Nanobody substitutions against ribosomal protein uL22

An arginine on one helix of uL22, a protein of the bacterial large ribosomal subunit, marks a site that also holds small hydrophobic side chains, several acids and a polar loop. The binder is a nanobody (VHH). All structures and binding effects here are computed, not measured.

Target: MQVRALARGVRMSPQKARLVVDAIRGRAAVEALAFLDTSPKAASEVVAKILRSALANAANNFSLNTDGMVVVTATADKGPTLPRRFRPRARGQAGVIEKKTTHITVVVSNDIEPTRRGYKRKPA

Starting nanobody: EVQLVESGGGLVQAGGSLRLSCAASGRTSGTLKMGWFRQAPGKERTFVARIFSGVDITYYADSVKGRFTISRDNAKNTVYLQMNSLKPEDTAIYYCAAWVLTATGGEEQYWGQGTQVTVSS

Predicted complex (target, then binder):
């Protein structure tokens, strides 16, 4: 069974978000959370919140054990860039500010094994 | 609601060992991690060890590294703390804690009632 969580329009670049979602795809969901909680990246906090939402839905809505969940999908797609180029009443060459947004999707599943295990700093 | 019951505390001589147990019951499906804290007389409660559910990821306070080992029996929903090479400064009430997802994706923290560990000189 797969459980999805989605955040649209997150104020960060898709590139920064993609680095983080790539690090959790295919891993045990609890292991991914442990990694994200120790990561200093701002995107890690956002992705951890979305992953927690997927796990909470799994545990509370479907009575699934979180310790058996695997991140099967983790994507970061470009969202709209708003508000933009109209800051000035007329077009200004120096006044353009673009605020990138990202749509982040996390899907967890209880019916597959992790395809990736451990992070580099994991000797304990 | 999750209930935590600690056991295994007692009096032991310095250099000795004890094994604490914490049995979890109730709505345990959303449990992310469990751990141990301790509170010495007149001191604040401090972190000892933590283990994540379903994976072998553990964390220890520097003061107990190499002497204490946290482990989990998933079939019994029980977490253990093996305490070796005990010192008088390990004397404290040891509390089990669990972090459980809420319906909104936050975490709720649950505590046991504690078990006394006393290490004599």
């Amino acid at each position: 069974m797969q459980v999805r969580a989605l955040a649209r329009g997150v104020r960060m670049s898709p590139q920064k978000a993609r680095l983080v979602v790539d690090a959790i795809r295919g891993r045990a969901a609890v292991e991914a959370l442990a990694f994200l909680d120790t990561s200093p990246k701002a995107a890690s906090e956002v992705v951890a919140k979305i992953l927690r939402s997927a796990l909470a839905n799994a545990a509370n809505n479907f009575s699934l054990n979180t310790d058996g969940m695997v991140v099967v999908t983790a994507t970061a797609d470009k969202g709209p860039t708003l508000p933009r180029r109209f800051r000035p009443r007329a077009r200004g060459q120096a006044g353009v500010i673009e605020k990138k947004t990202t749509h982040i999707t996390v899907v967890v599943s209880n019916d597959i094994e992790p395809t990736r295990r451990g992070y580099k700093r994991k000797p304990a | 609601e999750v209930q935590l019951v600690e056991s295994g505390g007692g009096l032991v001589q310095a250099g000795g060992s004890l094994r604490l147990s914490c049995a979890a019951s109730g709505r345990t499906s959303g449990t992310l991690k469990m751990g141990w804290f301790r509170q010495a007389p007149g001191k604040e409660r401090t972190f000892v060890a933590r283990i994540f559910s379903g994976v072998d990821i553990t964390y220890y306070a520097d003061s107990v590294k190499g002497r204490f080992t946290i482990s989990r029996d998933n079939a019994k929903n029980t977490v253990y703390l093996q305490m070796n090479s005990l010192k008088p400064e390990d004397t404290a009430i040891y509390y089990c804690a669990a972090w459980v997802l809420t319906a909104t994706g936050g975490e709720e923290q649950y505590w046991g009632q504690g078990t006394q560990v006393t290490v004599s000189s």

Numbering is sequential along each chain, not by an antibody scheme. Substitutions are always in the binder, and each design is compared with the working design, the best so far.

Design 1. S29N/Y59W changes Ser29 in CDR1, which lies against target Asn65 and hydrogen-bonds to Thr66, and Tyr59 in CDR2, which grazes target Ala34 and Thr38. Predicted affinity is essentially unchanged, and the pair is not kept. Asn29 adds hydrogen bonds to the target backbone at Ala59 and Leu64, and Trp59 reaches target Pro123, without net benefit.

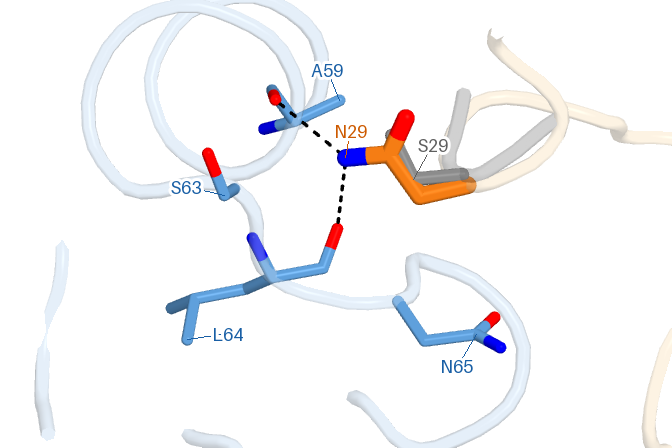
S29N beside target Ala59, Ser63, Leu64 and Asn65, with the old side chain gray, the new one orange and target residues blue. Each close-up shows one of several predicted models, with close polar atoms joined by dashes; the discussion ignores those that don't recur across predictions.

Design 2. Y59F removes the hydroxyl from the same tyrosine, at the edge of target Ala34 and Thr38. The result is a predicted loss. Phe59 settles against Thr38, but CDR1 loses bonds to target Thr66. These contacts do not explain why the hydroxyl matters.

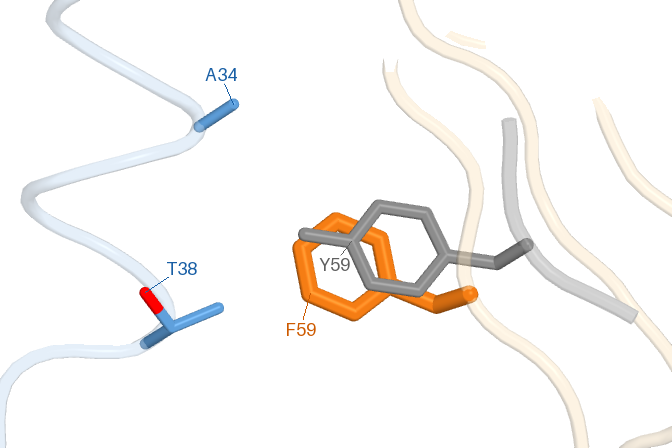
Y59F with target Ala34 and Thr38.

Design 3. G30N/T58F replaces a CDR1 glycine that skims target Ala59 and Thr66, and a CDR2 threonine with no lasting contact. The pair is expected to reduce affinity. Neither side chain finds a new partner, and binder Ser29 loses its hold on the target loop. CDR1 may need glycine's flexibility here.

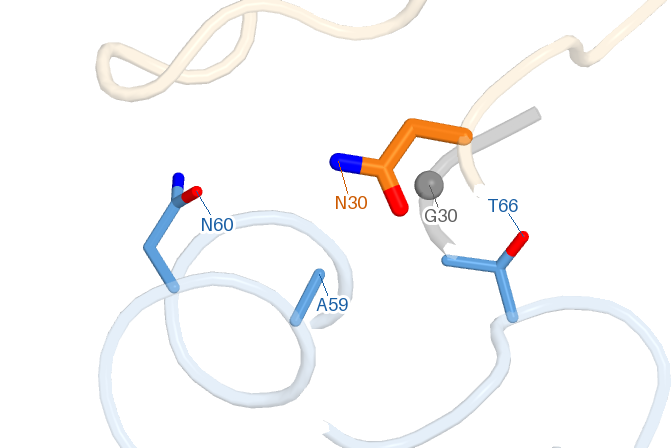
G30N near target Ala59, Asn60 and Thr66.

Design 4. E107L replaces the CDR3 glutamate that forms a salt bridge with target Arg52. It is inferior by the score. Leu107 rests against the arginine but cannot balance its charge, the likely cost, and binder Ser29 again loses its loop contacts.

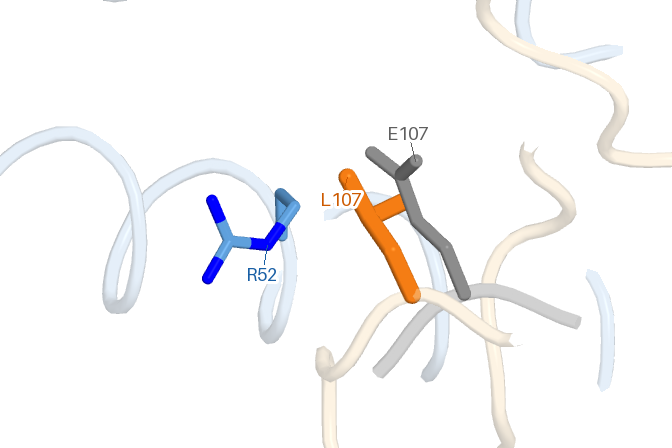
E107L with target Arg52.

Design 5. F52Y adds a hydroxyl to the CDR2 ring lying on target Val30 and Ala34. This gives a predicted gain and becomes the working design. Tyr52 keeps that packing and hydrogen-bonds to target Asp37. Serving both the hydrophobic patch and the acid beside it probably outweighs some lost CDR1 contacts.

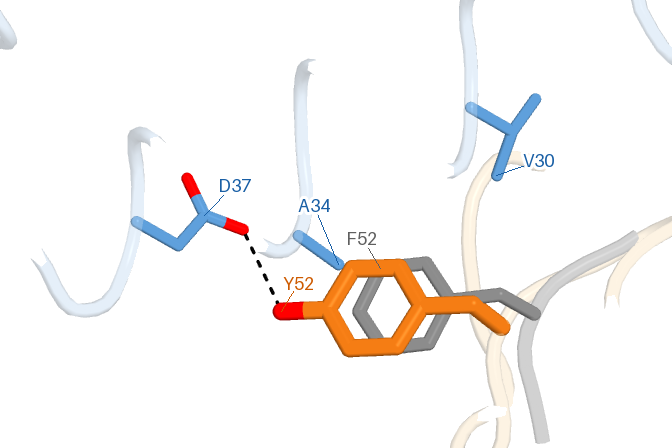
F52Y with target Val30, Ala34 and Asp37.

Design 6. T102Q/G105S alters two CDR3 residues: Thr102, now only brushing target Ala56, and Gly105, whose backbone bonds to target Arg52. A predicted loss follows. Gln102 makes only glancing contact, while Ser105 meets target Ser53 and gives up the arginine bond. Either substitution could be responsible.

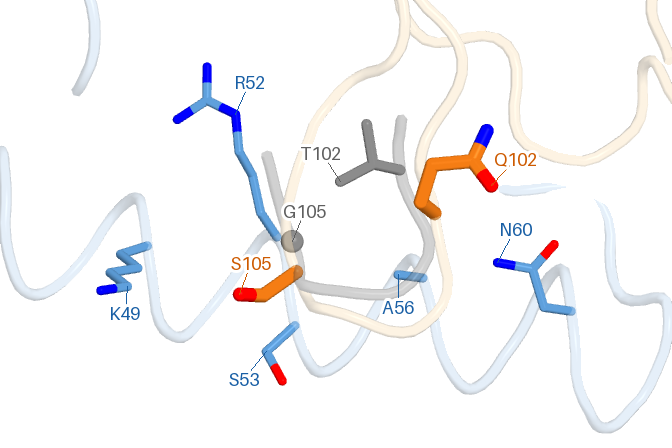
T102Q/G105S with target Arg52, Ser53, Ala56 and Asn60.

Design 7. Y52N/V55Y replaces the CDR2 tyrosine spanning target Val30, Ala34 and Asp37, and a nearby valine that also touches Val30. The predicted loss is large, and no reliable binding geometry emerges. Asparagine may cover the hydrophobic patch poorly, or Tyr55 may crowd it.

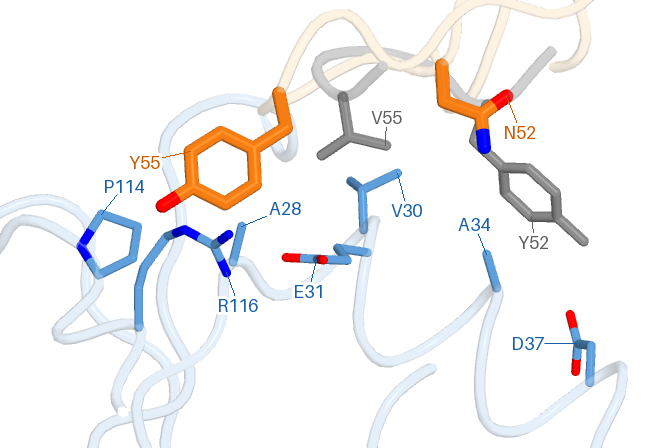
Y52N/V55Y with target Val30, Glu31, Ala34 and Asp37.

Design 8. V55T/G106T changes that valine on target Val30, and a CDR3 glycine in faint contact with target Arg52. The pair is expected to enhance affinity and is carried forward. Thr55 touches both Val30 and Glu31, a mixed surface that may suit a small, partly polar residue. Thr106 has no lasting partner. Binder Arg27 now bonds to target Asn60, and CDR1 regains backbone bonds to target Thr66. The credit cannot be divided between the substitutions.

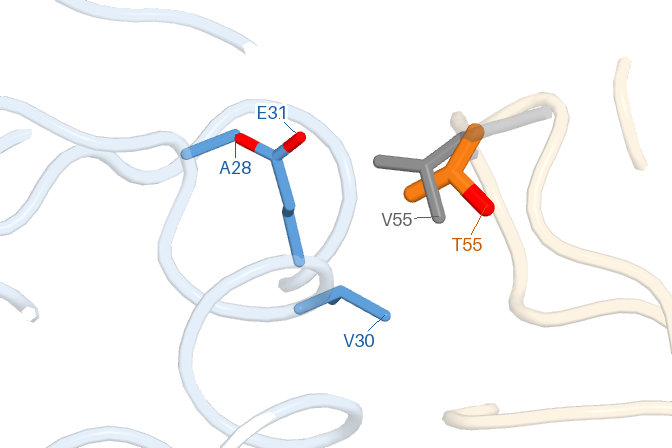
V55T with target Ala28, Val30 and Glu31.

Design 9. Y59T/T102L replaces the CDR2 tyrosine bordering target Ala34 and Thr38, and the CDR3 threonine whose backbone bonds to target Asn60. It is far inferior by the score. Thr59 makes no consistent contact, and Leu102 loses the bond. A longer side chain may displace the backbone at 102, though the missing ring could also matter.

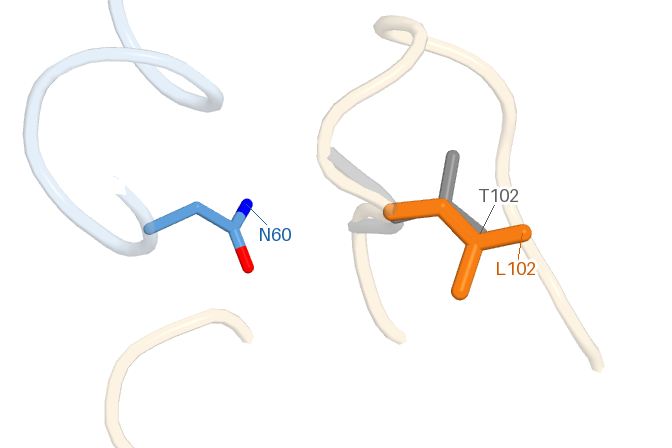
T102L beside target Asn60.

Design 10. Y52F/G54S removes the hydroxyl bonded to target Asp37 and replaces a CDR2 glycine just reaching target Asp67. Affinity is expected to fall sharply, and the complex cannot be modelled with confidence. Because the starting design docks with Phe52, the lost hydroxyl seems an incomplete explanation, and Ser54 is suspect.

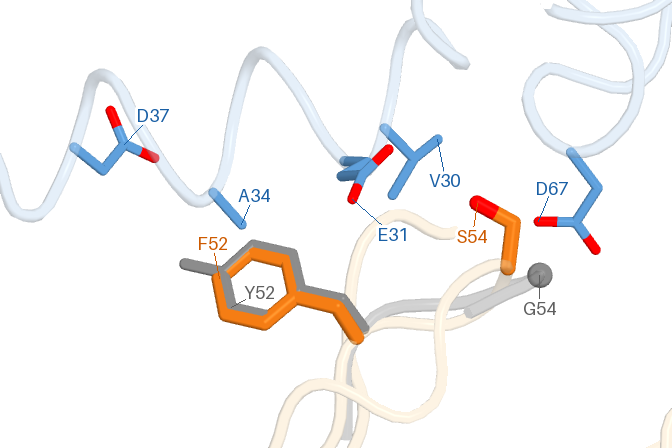
Y52F/G54S with target Val30, Ala34, Asp37 and Asp67.

Design 11. S29P/G105N changes the CDR1 serine at target Asn65 and Thr66, and the CDR3 glycine lightly touching target Arg52 and Ala56. The outcome is a predicted loss. Pro29 preserves the loop contacts and Asn105 meets target Ser53, but binder Arg27 and Lys33 lose their bonds to target Asn60 and Asp37. As in design 6, a polar side chain at 105 accompanies a loss without being tested alone.

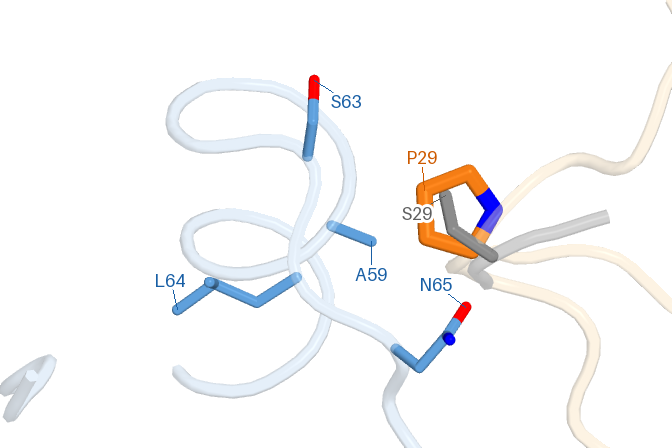
S29P with target Ala59, Ser63, Leu64 and Asn65.

Design 12. Y59H/T102I returns to the tyrosine near target Ala34 and Thr38 and the threonine bonded to target Asn60. It brings a large predicted loss. His59 packs against Ala34 and Thr38, but Ile102 loses the backbone bond and CDR1 loosens. Replacing Thr102 is the recurring feature, shared with designs 6 and 9.

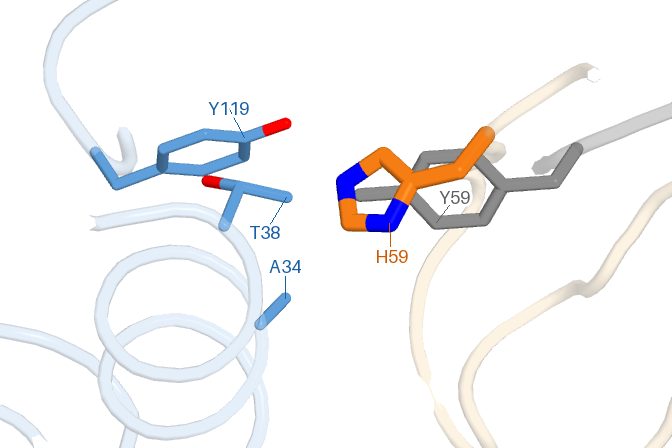
Y59H with target Ala34, Thr38 and Tyr119.

Design 13. S29L/L32I changes two CDR1 residues, the serine at target Asn65 and Thr66 and the leucine on target Leu33. The pair is superior by the score and becomes the working design. Leu29 lies along target Ser63, Leu64 and Asn65 with the Thr66 bonds intact, while Ile32 covers target Val30 as well as Leu33. Broader nonpolar packing is the likely reason, from either or both.

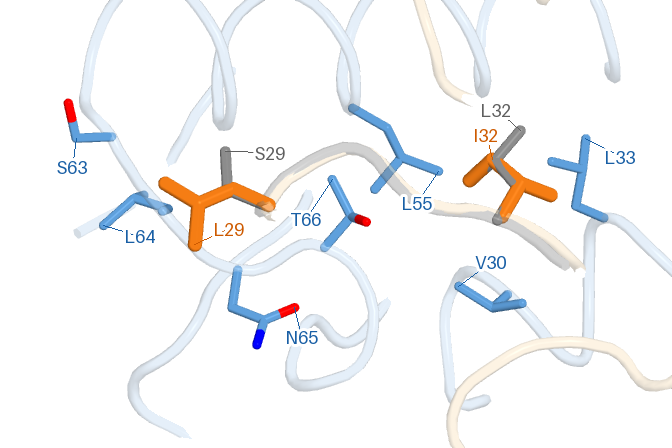
S29L/L32I with target Val30, Leu33 and Ser63 through Thr66.

Design 14. T58L replaces the CDR2 threonine that has no regular target partner. The predicted effect is neutral, and the substitution is not retained. Leu58 finds no partner either, so its hydrophobic surface probably goes unused.

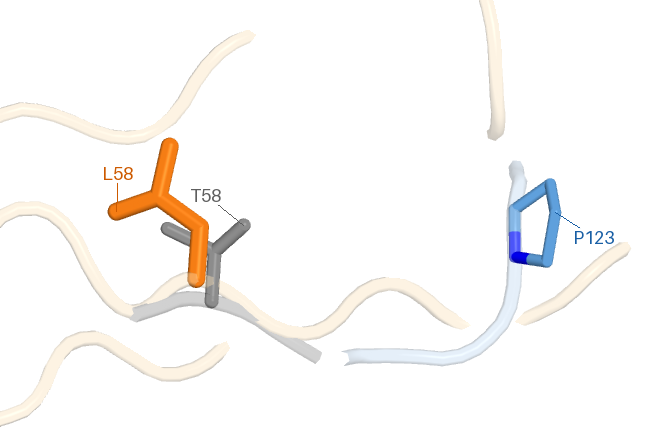
T58L with target Pro123.

Design 15. G54H/A103H enlarges the CDR2 glycine near target Asp67 and the CDR3 alanine set against target Asn60. The pair is expected to reduce affinity greatly. The nanobody shifts, neither histidine holds a contact, and CDR1 loses its bonds to target Asn60 and Thr66. One or both positions may lack room for a ring.

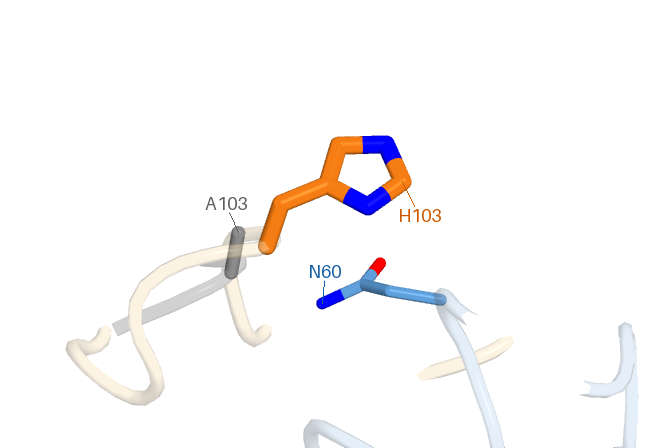
A103H with target Asn60.

Design 16. G105A adds a methyl to the CDR3 glycine skirting target Arg52, Ser53 and Ala56. It is level by the score, so the working design stands. Ala105 fits against Arg52 and Ser53, suggesting that a methyl is tolerated but adds little.

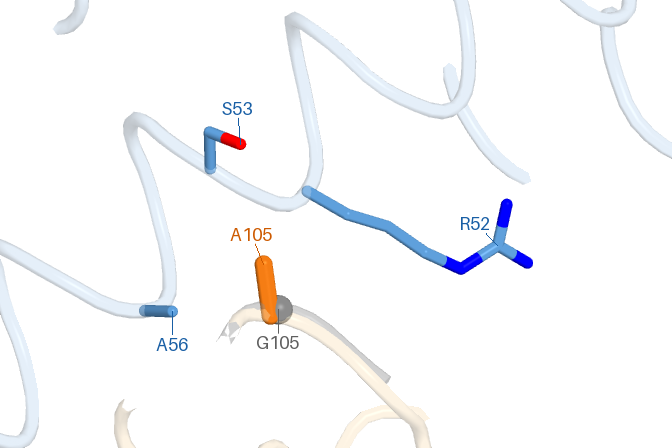
G105A with target Arg52, Ser53 and Ala56.

Design 17. G54N/A103L again replaces the glycine near target Asp67 and the alanine on target Asn60. The predicted loss is large, with no dependable placement of the nanobody. Crowding is plausible at either position, and every design replacing Gly54 fares badly, though always with a second substitution.

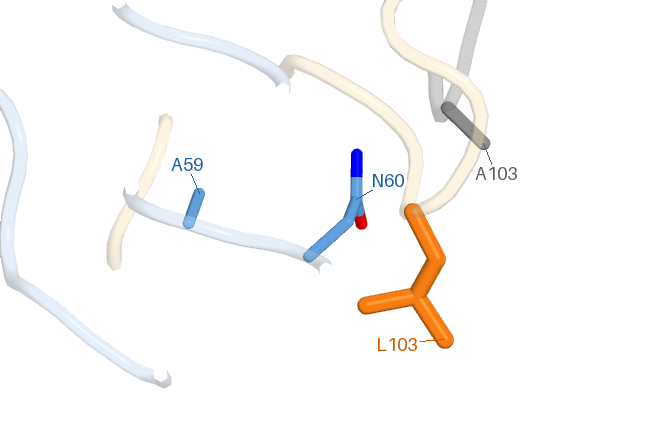
A103L laid onto the working design's pose, with target Ala59 and Asn60.

The best is design 13, carrying S29L/L32I/F52Y/V55T/G106T. It is far superior to the start by the score, and its interface is modelled with confidence.

Final nanobody: EVQLVESGGGLVQAGGSLRLSCAASGRTLGTIKMGWFRQAPGKERTFVARIYSGTDITYYADSVKGRFTISRDNAKNTVYLQMNSLKPEDTAIYYCAAWVLTATGTEEQYWGQGTQVTVSS

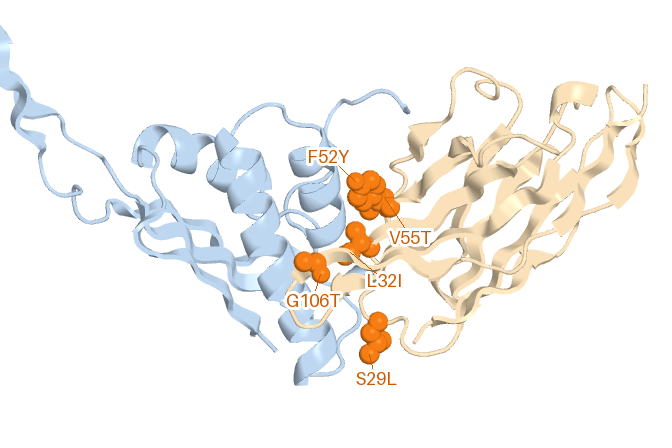
The final complex, with the target pale blue, the binder pale orange and side chains that differ from the start as orange spheres.

The predictions favor a binder that covers target Val30, Leu33 and Ala34 with hydrophobic side chains and offers polar groups at the margins. Binder Tyr52 does both, reaching target Asp37, and has the only gain traced to a single substitution. Binder Ile32, Thr55 and Ile57 complete that patch, with Tyr59 at its edge. Along the target loop, the favored arrangement is leucine at binder position 29 with backbone bonds to target Thr66, and framework Arg72 paired with target Asp67. On the helix bearing target Arg52, binder Glu107 supplies the opposite charge, Leu101 provides packing, and Arg27, Thr102 and Ala103 engage target Asn60.

The predictions disfavor removing the charge at binder position 107 or the hydroxyl of Tyr59. On evidence from paired substitutions only, they also argue against enlarging binder Gly30, Gly54, Thr102 or Ala103, or going beyond alanine at 105. Extra contacts alone do not ensure a predicted gain.